Student: How does a small helical binder grip a surface that mixes aromatic rings with charged side chains? The target is a ClbS/DfsB family four-helix bundle protein from an Anaerolineales bacterium.

Target sequence: MSEAIDFSKEKLLQEMQYGWERLQAFVSGYSDEQLTGPTDAAGWTAKDHLMHLSVWAGSMVAVLDGKARRDYMEIAREDWVTLAETYDVVNGILQQRYKDLPLADVRKAVEEKHNELAARVEAMTEEELQLPYNHYQPGSKSTTPIFDYITGNSSHHYDEHIPWMRAILD

Starting minibinder: MSAIDLLEEVLRYIKDPEKRERLRSRLNEFKRKREEYENGGMDKSSIRKFLKELLSAFRSYAKKNGMRYYAFKIDEFLEKIE

Co-folded model of the target and the binder:
Amino acid sequence: MSEAIDFSKEKLLQEMQYGWERLQAFVSGYSDEQLTGPTDAAGWTAKDHLMHLSVWAGSMVAVLDGKARRDYMEIAREDWVTLAETYDVVNGILQQRYKDLPLADVRKAVEEKHNELAARVEAMTEEELQLPYNHYQPGSKSTTPIFDYITGNSSHHYDEHIPWMRAILD
Amino acid sequence: MSAIDLLEEVLRYIKDPEKRERLRSRLNEFKRKREEYENGGMDKSSIRKFLKELLSAFRSYAKKNGMRYYAFKIDEFLEKIE
């Protein structure tokens, strides 16, 4: 178990870039009508999934600046602190809030938030990227290194949603 | 994805059968408590405490065994528990 020894800022940025490229390659295979028309069982279009990815990537920029995710997302405490068994309540609120954004605005938003997060990571030192989540969010008990939150809310999050969007589109 | 769905996925990747069975037993115990809660047999703070204990056990295993993505996902659920 040598996670910290194998970490590098260069590897993190590469992972973020490759995840972004996988997402863009995926999206480029579909028309605007495909991205905005069909829905999954929860009523989400592929566009809704893309905007969802944008919000969560942007929330990491806020976390790195010491701001709470809930405040960034403008989610009331009672909607955030539920049984905590699922994020469906939070994600449903976000989907309803942004469902009417044009696809062009959504494409711009997800790209801007990805680039903002990558730029923020570029500005951080190797040591800062290995600090635990609760360094950036003192009310949390999580000691997971912040670089895992960064990839978990960017490249890995994109990878998680790609098969879900494919199920809508194919 | 629910926390329960996440923990089922973690179980699929545990190679040590004794540790896998121990953690599966804890998950199954939680599922029974969850059912009791849904039937009105326990309050919300009690089921929340049991969920926190369950998540903490899986997180400890994931951390020790280099399952970084899963440790992160578990931490995200723990963040919402107060």
């Amino acid at each position: 178990m040598s996670e910290a020894i194998d970490f590098s800022k260069e590897k993190l940025l590469q992972e973020m870039q490759y995840g972004w490229e996988r997402l863009q390659a995926f999206v480029s295979g579909y028309s605007d009508e495909q991205l905005t028309g069909p829905t999954d069982a929860a009523g989400w279009t592929a566009k809704d999934h893309l905007m969802h990815l944008s919000v969560w990537a942007g929330s990491m920029v806020a976390v790195l600046d010491g701001k709470a995710r809930r405040d960034y997302m403008e989610i009331a405490r009672e909607d955030w602190v539920t049984l905590a068994e699922t994020y469906d309540v939070v994600n449903g609120i976000l989907q309803q809030r942004y469902k009417d954004l044009p696809l062009a605005d959504v494409r711009k938003a997800v790209e801007e938030k990805h680039n903002e997060l990558a730029a923020r990571v570029e500005a951080m030192t190797e040591e800062e990227l290995q600090l635990p989540y609760n360094h950036y969010q003192p009310g949390s008990k999580s000691t997971t290194p912040i670089f895992d939150y960064i990839t978990g809310n960017s490249s890995h999050h994109y990878d998680e949603h790609i098969p879900w969007m494919r199920a809508i589109l194919d | 994805m629910s926390a329960i769905d996440l923990l089922e996925e973690v179980l699929r990747y545990i190679k040590d059968p004794e540790k896998r069975e121990r953690l599966r037993s804890r998950l199954n115990e939680f599922k029974r408590k969850r059912e009791e809660y849904e039937n009105g047999g326990m309050d919300k703070s009690s089921i929340r405490k049991f969920l926190k204990e369950l998540l903490s056990a899986f997180r400890s295993y994931a951390k020790k065994n280099g399952m970084r993505y899963y440790a992160f996902k578990i931490d995200e659920f723990l963040e919402k528990i107060e």

Tutor: It must cover nonpolar surface while finding partners for the polar groups it buries. The binder's fourth helix makes most of the starting contacts. All structures and binding effects here are predictions and may be mistaken.

Student: What do R34W, K44A and A71L together do to affinity?

Tutor: Predicted affinity decreases, with no reliable pose. Binder Arg34 can no longer form its salt bridge with target Glu85, and alanine lacks Lys44's reach toward target Leu83. Either might matter, as might the larger leucine near target Thr144.

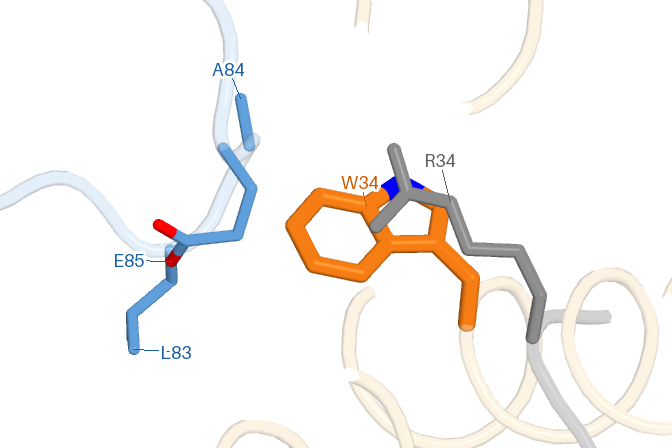
R34W near target Leu83, Ala84 and Glu85, with the old side chain gray, the new one orange and target residues blue. Here and below, any dashes link polar atoms that lie close in one sampled model; a bond that most other predictions lack is treated as absent in the text.

Student: Does E76M improve binding, or is it a liability?

Tutor: It greatly improves predicted binding. Binder Glu76 pairs with target Arg69 and hydrogen-bonds to Asn153. Methionine gives up those bonds but nestles against target Trp56, Arg69, Tyr87 and Tyr149, keeping the backbone hydrogen bond to Tyr87. This aromatic pocket probably prefers a flexible nonpolar chain to a charge. The mutant becomes the parent sequence.

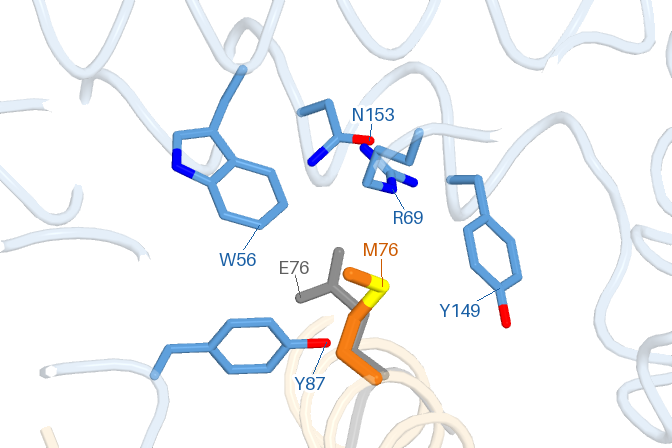
E76M with target Trp56, Arg69, Tyr87 and Tyr149.

Student: Is binding preserved with R34Y and F72I?

Tutor: No, it's predicted to fall sharply, with no dependable pose. The salt bridge from binder Arg34 is again forfeited, and branched isoleucine may fit poorly where Phe72 lies against target Tyr149 and Gly152. Their effects can't be separated.

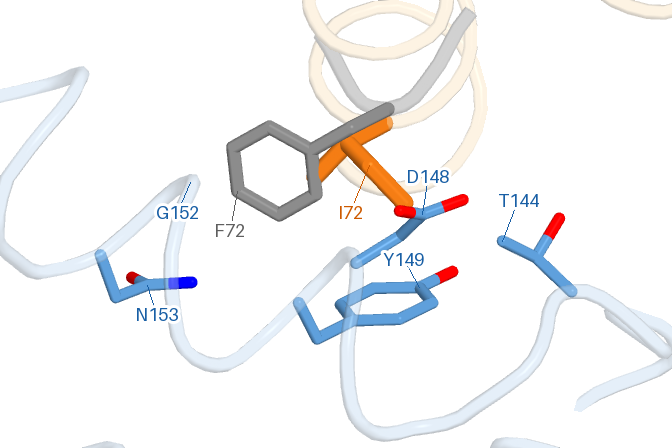
F72I with target Tyr149 and Gly152.

Student: How does Y69I affect affinity?

Tutor: There's no discernible predicted effect. Binder Tyr69 touches target Gly152 and His156 and hydrogen-bonds to Glu160. Isoleucine keeps only the His156 contact, so the ring and hydroxyl seem dispensable. The parent sequence stays.

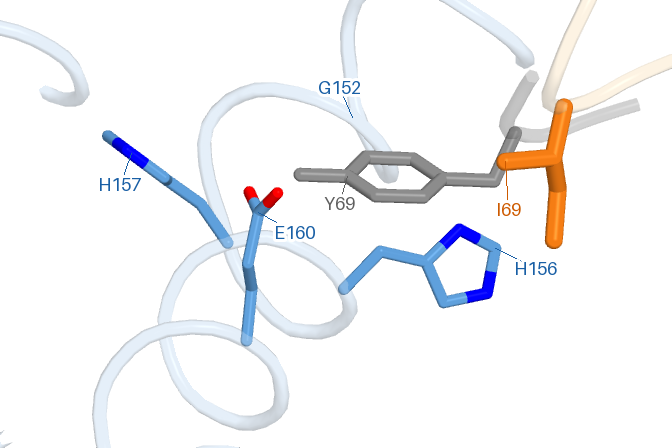
Y69I with target Gly152, His156 and Glu160.

Student: Does Y69I with E79D help or hurt?

Tutor: It helps predicted binding, and both carry forward. Since Y69I alone is neutral, E79D probably supplies the gain. Like the glutamate, binder Asp79 touches target Tyr133, but it adds hydrogen bonds to Ser140 and Tyr149. The shorter chain may place its carboxylate better.

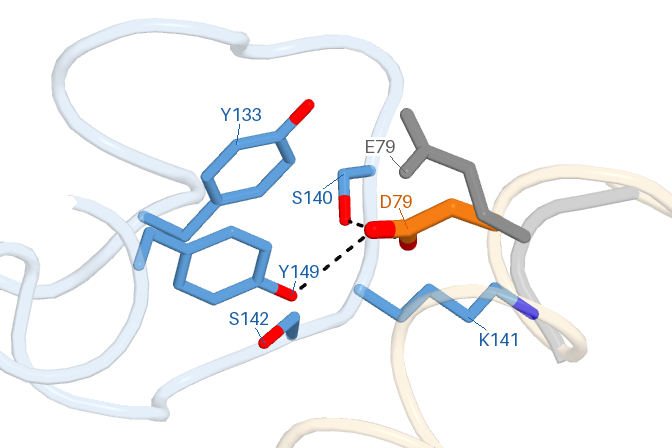
E79D with target Tyr133, Ser140 and Tyr149.

Student: Does binding survive S2D, R34M and E82L?

Tutor: It's greatly reduced in the prediction. Binder Asp2 settles against target Thr86, but the other substitutions erase salt bridges, from binder Arg34 to target Glu85 and from binder Glu82 to target Arg77. Nonpolar replacements cannot pair with those charges, which plausibly explains the drop.

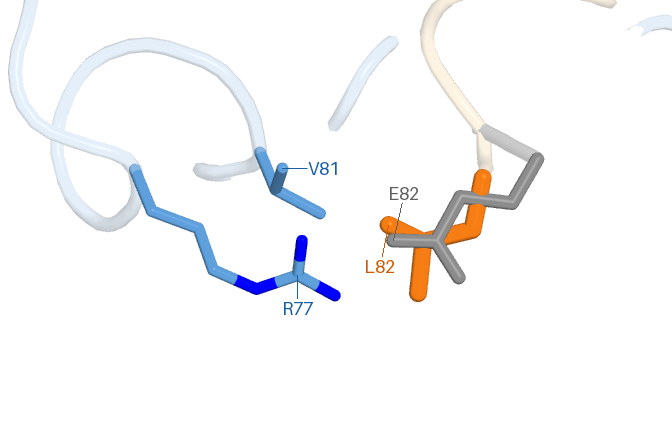
E82L with target Arg77 and Val81.

Student: What is the effect of F72Q with F77K?

Tutor: Predicted affinity drops steeply, and no trustworthy pose emerges. Binder Phe72 covers target Asp148, Tyr149 and Gly152, while Phe77 covers target Glu85, Thr86 and Tyr87. Polar replacements probably cost more to bury there.

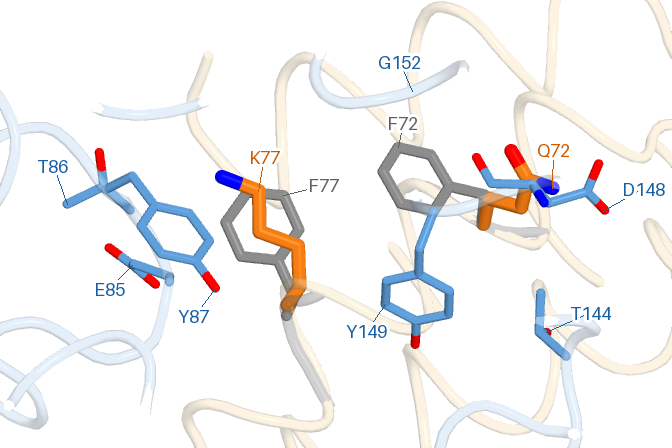
F72Q and F77K laid onto the parent's pose, with target Glu85, Tyr87, Tyr149 and Gly152.

Student: Are L51G, F72L and D79A an improvement or a liability?

Tutor: A severe predicted liability, leaving the pose uncertain. Glycine removes binder Leu51's contact with target Ala84 and Glu85 and may loosen the helix. Alanine cannot make Asp79's hydrogen bonds, and leucine reshapes binder position 72. Any of them could be responsible.

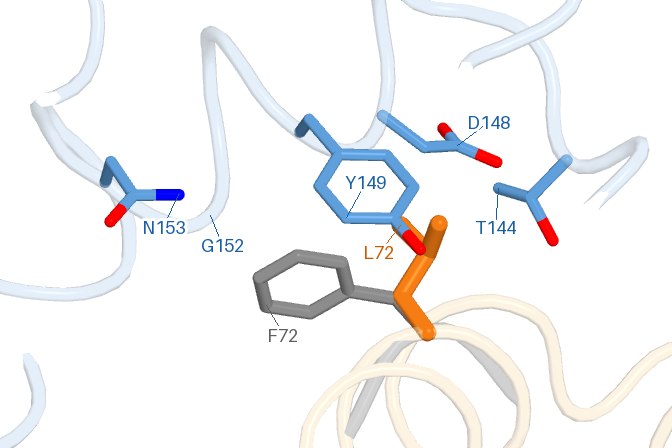
F72L laid onto the parent's pose, with target Asp148, Tyr149 and Gly152.

Student: Is binding preserved with S2D alone?

Tutor: Yes, essentially preserved in the prediction, and the parent sequence stays. Binder Ser2 only grazes target Glu85 and Thr86, and aspartate's closer contact with Thr86 brings no evident benefit. That points to R34M, E82L or both in the earlier mutant.

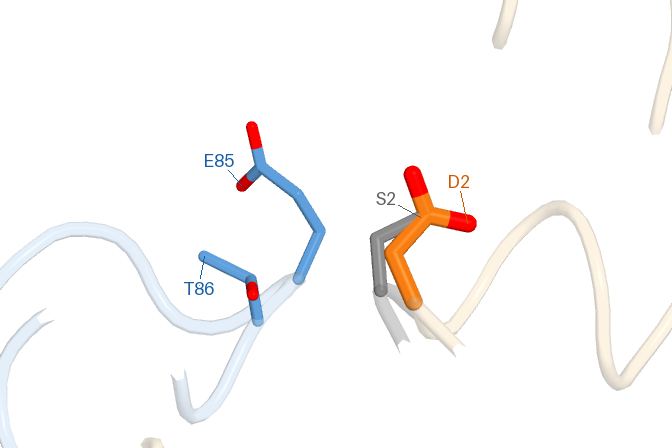
S2D with target Glu85 and Thr86.

Student: How do F77T, K80E and I81V change affinity?

Tutor: Computed affinity decreases greatly, without a credible pose. Threonine is much smaller than binder Phe77, and glutamate cannot donate Lys80's hydrogen bonds to the backbone of target Trp80 and Thr86. Binder Ile81 only brushes target Ala84, so its substitution seems the least likely cause.

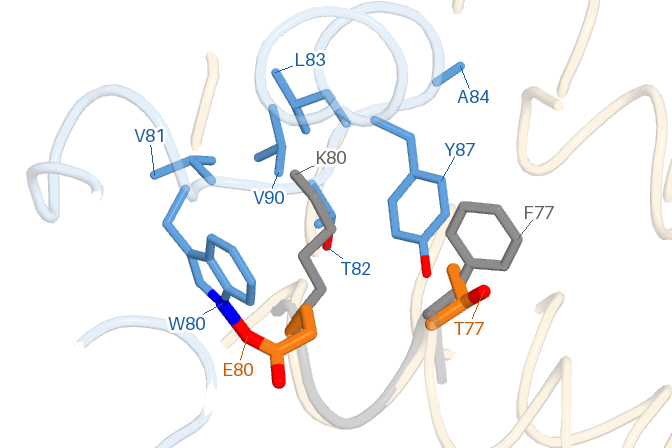
K80E and F77T with target Trp80, Ala84 and Tyr87.

Student: Do D5E, F30Y and F72M help or hinder?

Tutor: They improve predicted binding, giving a new parent sequence. Binder Tyr30 adds a hydrogen bond to target Glu85, which phenylalanine hardly reaches. Binder Met72 keeps the old ring's contacts, and position 5 has no steady partner before or after. Binder Met1 also gains backbone hydrogen bonds with target Thr86, Tyr87 and Asp88. No single substitution can be credited.

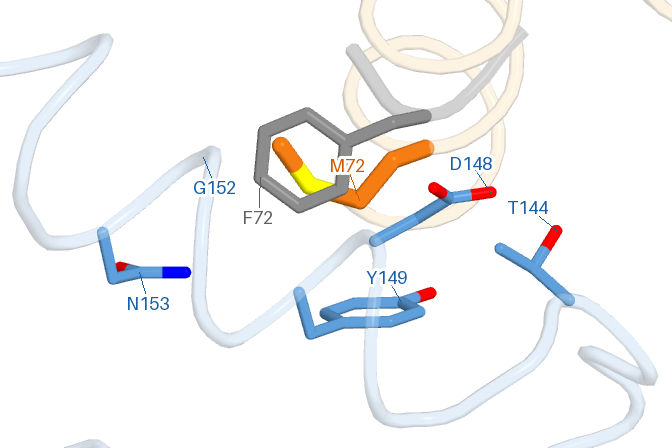
F72M with target Asp148, Tyr149 and Gly152.

Student: Does binding hold with R34H, K44L and K80H?

Tutor: No, it's predicted to weaken. Binder His34 offers target Glu85 a hydrogen bond in place of a salt bridge, a possible cause. Binder Leu44 still touches target Leu83, and binder His80 gains hydrogen bonds to target Trp80 and Thr86, though binder Met1 loses its bond to target Tyr87.

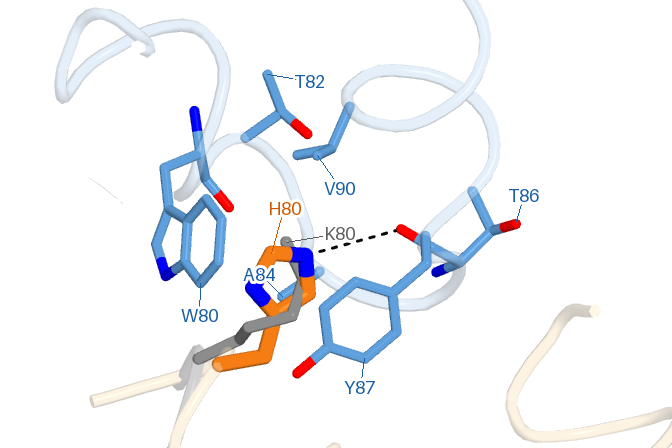
K80H with target Trp80, Ala84, Thr86 and Tyr87.

Student: What does A3Y do to affinity?

Tutor: Predicted affinity decreases. Tyrosine keeps binder Ala3's contact and backbone hydrogen bond with target Glu85, but Met1 loses its backbone bonds, and binder Glu38 comes close to the like-charged Glu85. The bulky ring may displace the binder's N-terminus.

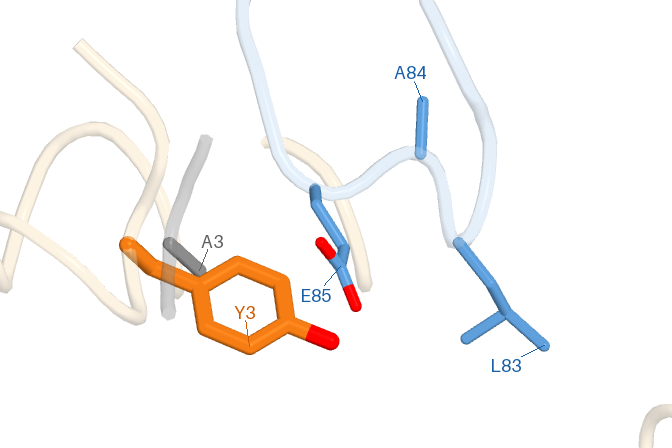
A3Y with target Leu83, Ala84 and Glu85.

Student: Are Y30F, R59A and M76I a gain or a liability?

Tutor: A large predicted liability, with no settled pose. The mutant removes the groups that hydrogen-bond binder Tyr30 to target Glu85 and binder Arg59 to target Thr144. Isoleucine may also lack Met76's reach into the aromatic pocket, but it isn't tested alone.

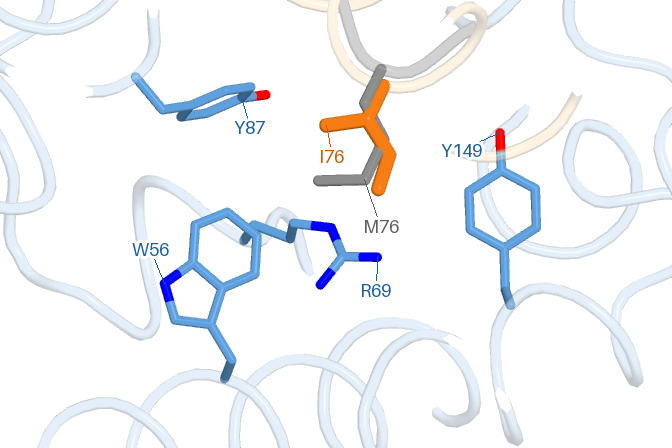
M76I with target Trp56, Tyr87 and Tyr149.

Student: Is binding preserved with D79M?

Tutor: No, predicted binding is reduced. Methionine rests against target Tyr133 and Tyr149 but loses binder Asp79's hydrogen bond to target Ser140. Binder Lys80 and Ile81 also leave target Ala84. A short polar group apparently suits this spot better.

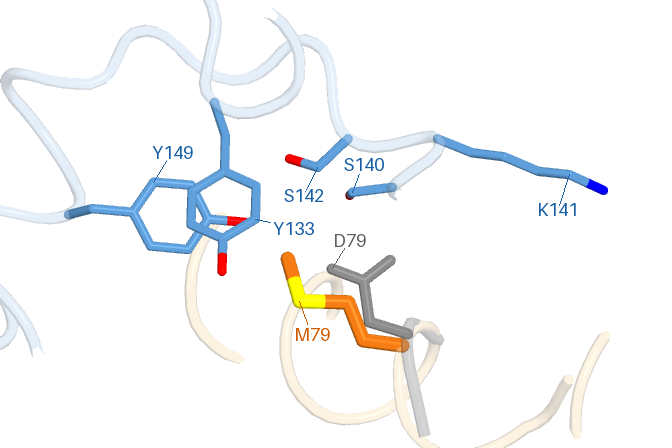
D79M with target Tyr133, Ser140 and Tyr149.

Student: And the effect of A3E?

Tutor: Predicted affinity decreases. Binder Ala3's backbone hydrogen bond to target Glu85 disappears, and glutamate only skims target Ala84 and Thr86. Charge repulsion may contribute, although tyrosine's result suggests that size matters too.

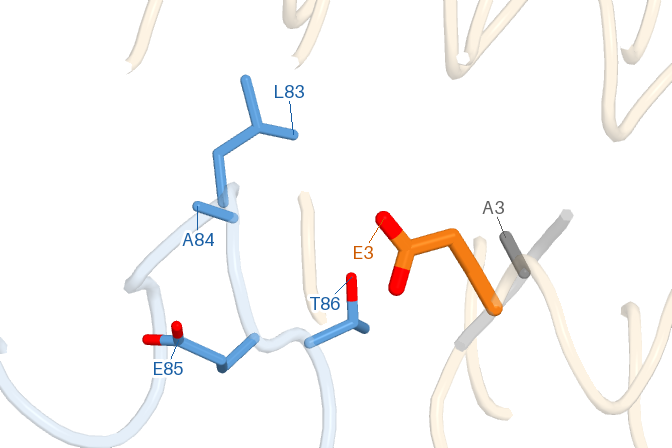
A3E with target Ala84, Glu85 and Thr86.

Student: Do I47K, K80H and E82D improve binding or impair it?

Tutor: They improve predicted binding and carry forward. Binder Lys47 trades isoleucine's contact with target Leu83 for a salt bridge to Glu85. Binder His80 lies against target Trp80, Leu83 and Ala84, without lysine's hydrogen bond. Binder position 82 switches its salt bridge from target Arg77 to Lys141. K80H also appears in a weaker mutant, so its own contribution is unclear.

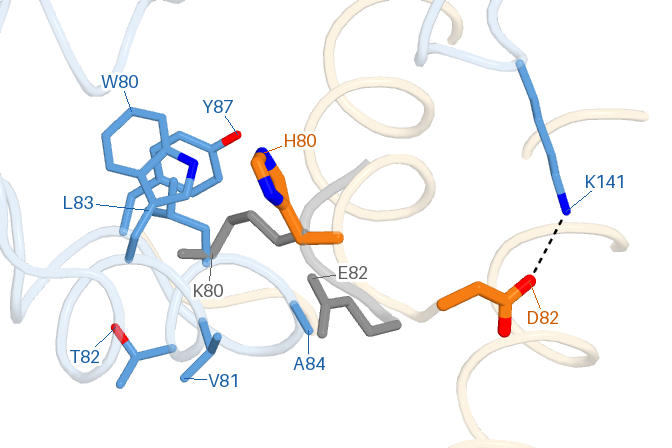
K80H and E82D with target Trp80, Leu83, Ala84 and Lys141.

Student: Which design comes out best overall?

Tutor: That last mutant, which has a confidently modelled interface and is predicted to bind far better than the start. It carries D5E, F30Y, I47K, Y69I, F72M, E76M, E79D, K80H and E82D.

Final sequence: MSAIELLEEVLRYIKDPEKRERLRSRLNEYKRKREEYENGGMDKSSKRKFLKELLSAFRSYAKKNGMRIYAMKIDMFLDHID

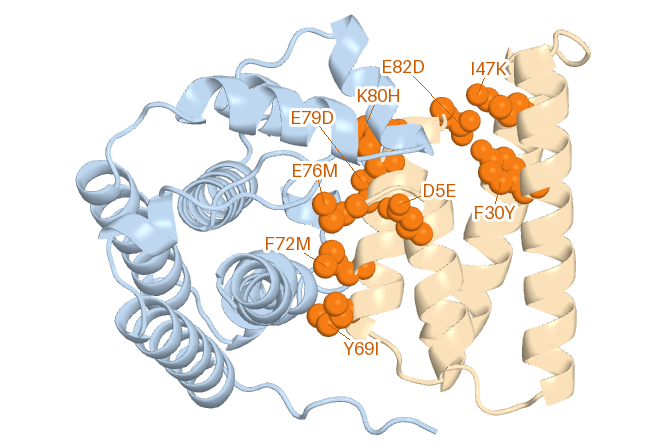
The final complex, with the target pale blue, the binder pale orange and side chains that differ from the start as orange spheres.

Student: So what does this target want from a binder?

Tutor: The predictions favor a fourth helix with a nonpolar center and polar edges. The clearest preferences are methionine at binder position 76, beside target Trp56 and Tyr87, and aspartate at 79, near target Ser140. Less certainly, they favor methionine or phenylalanine at binder position 72 over target Tyr149 and Gly152, phenylalanine at 77, and an acid at 82. Target Glu85 appears to want hydrogen-bond donors and positive charge, which binder Tyr30 and Lys47 supply. Binder positions 2 and 69 tolerate the substitutions tried.

The predictions disfavor glutamate at binder position 76, methionine at 79, and bulky or acidic replacements for Ala3. Replacing binder Arg34 or Phe77, or putting a branched or polar side chain at 72, also looks risky, though that evidence comes only from combined substitutions.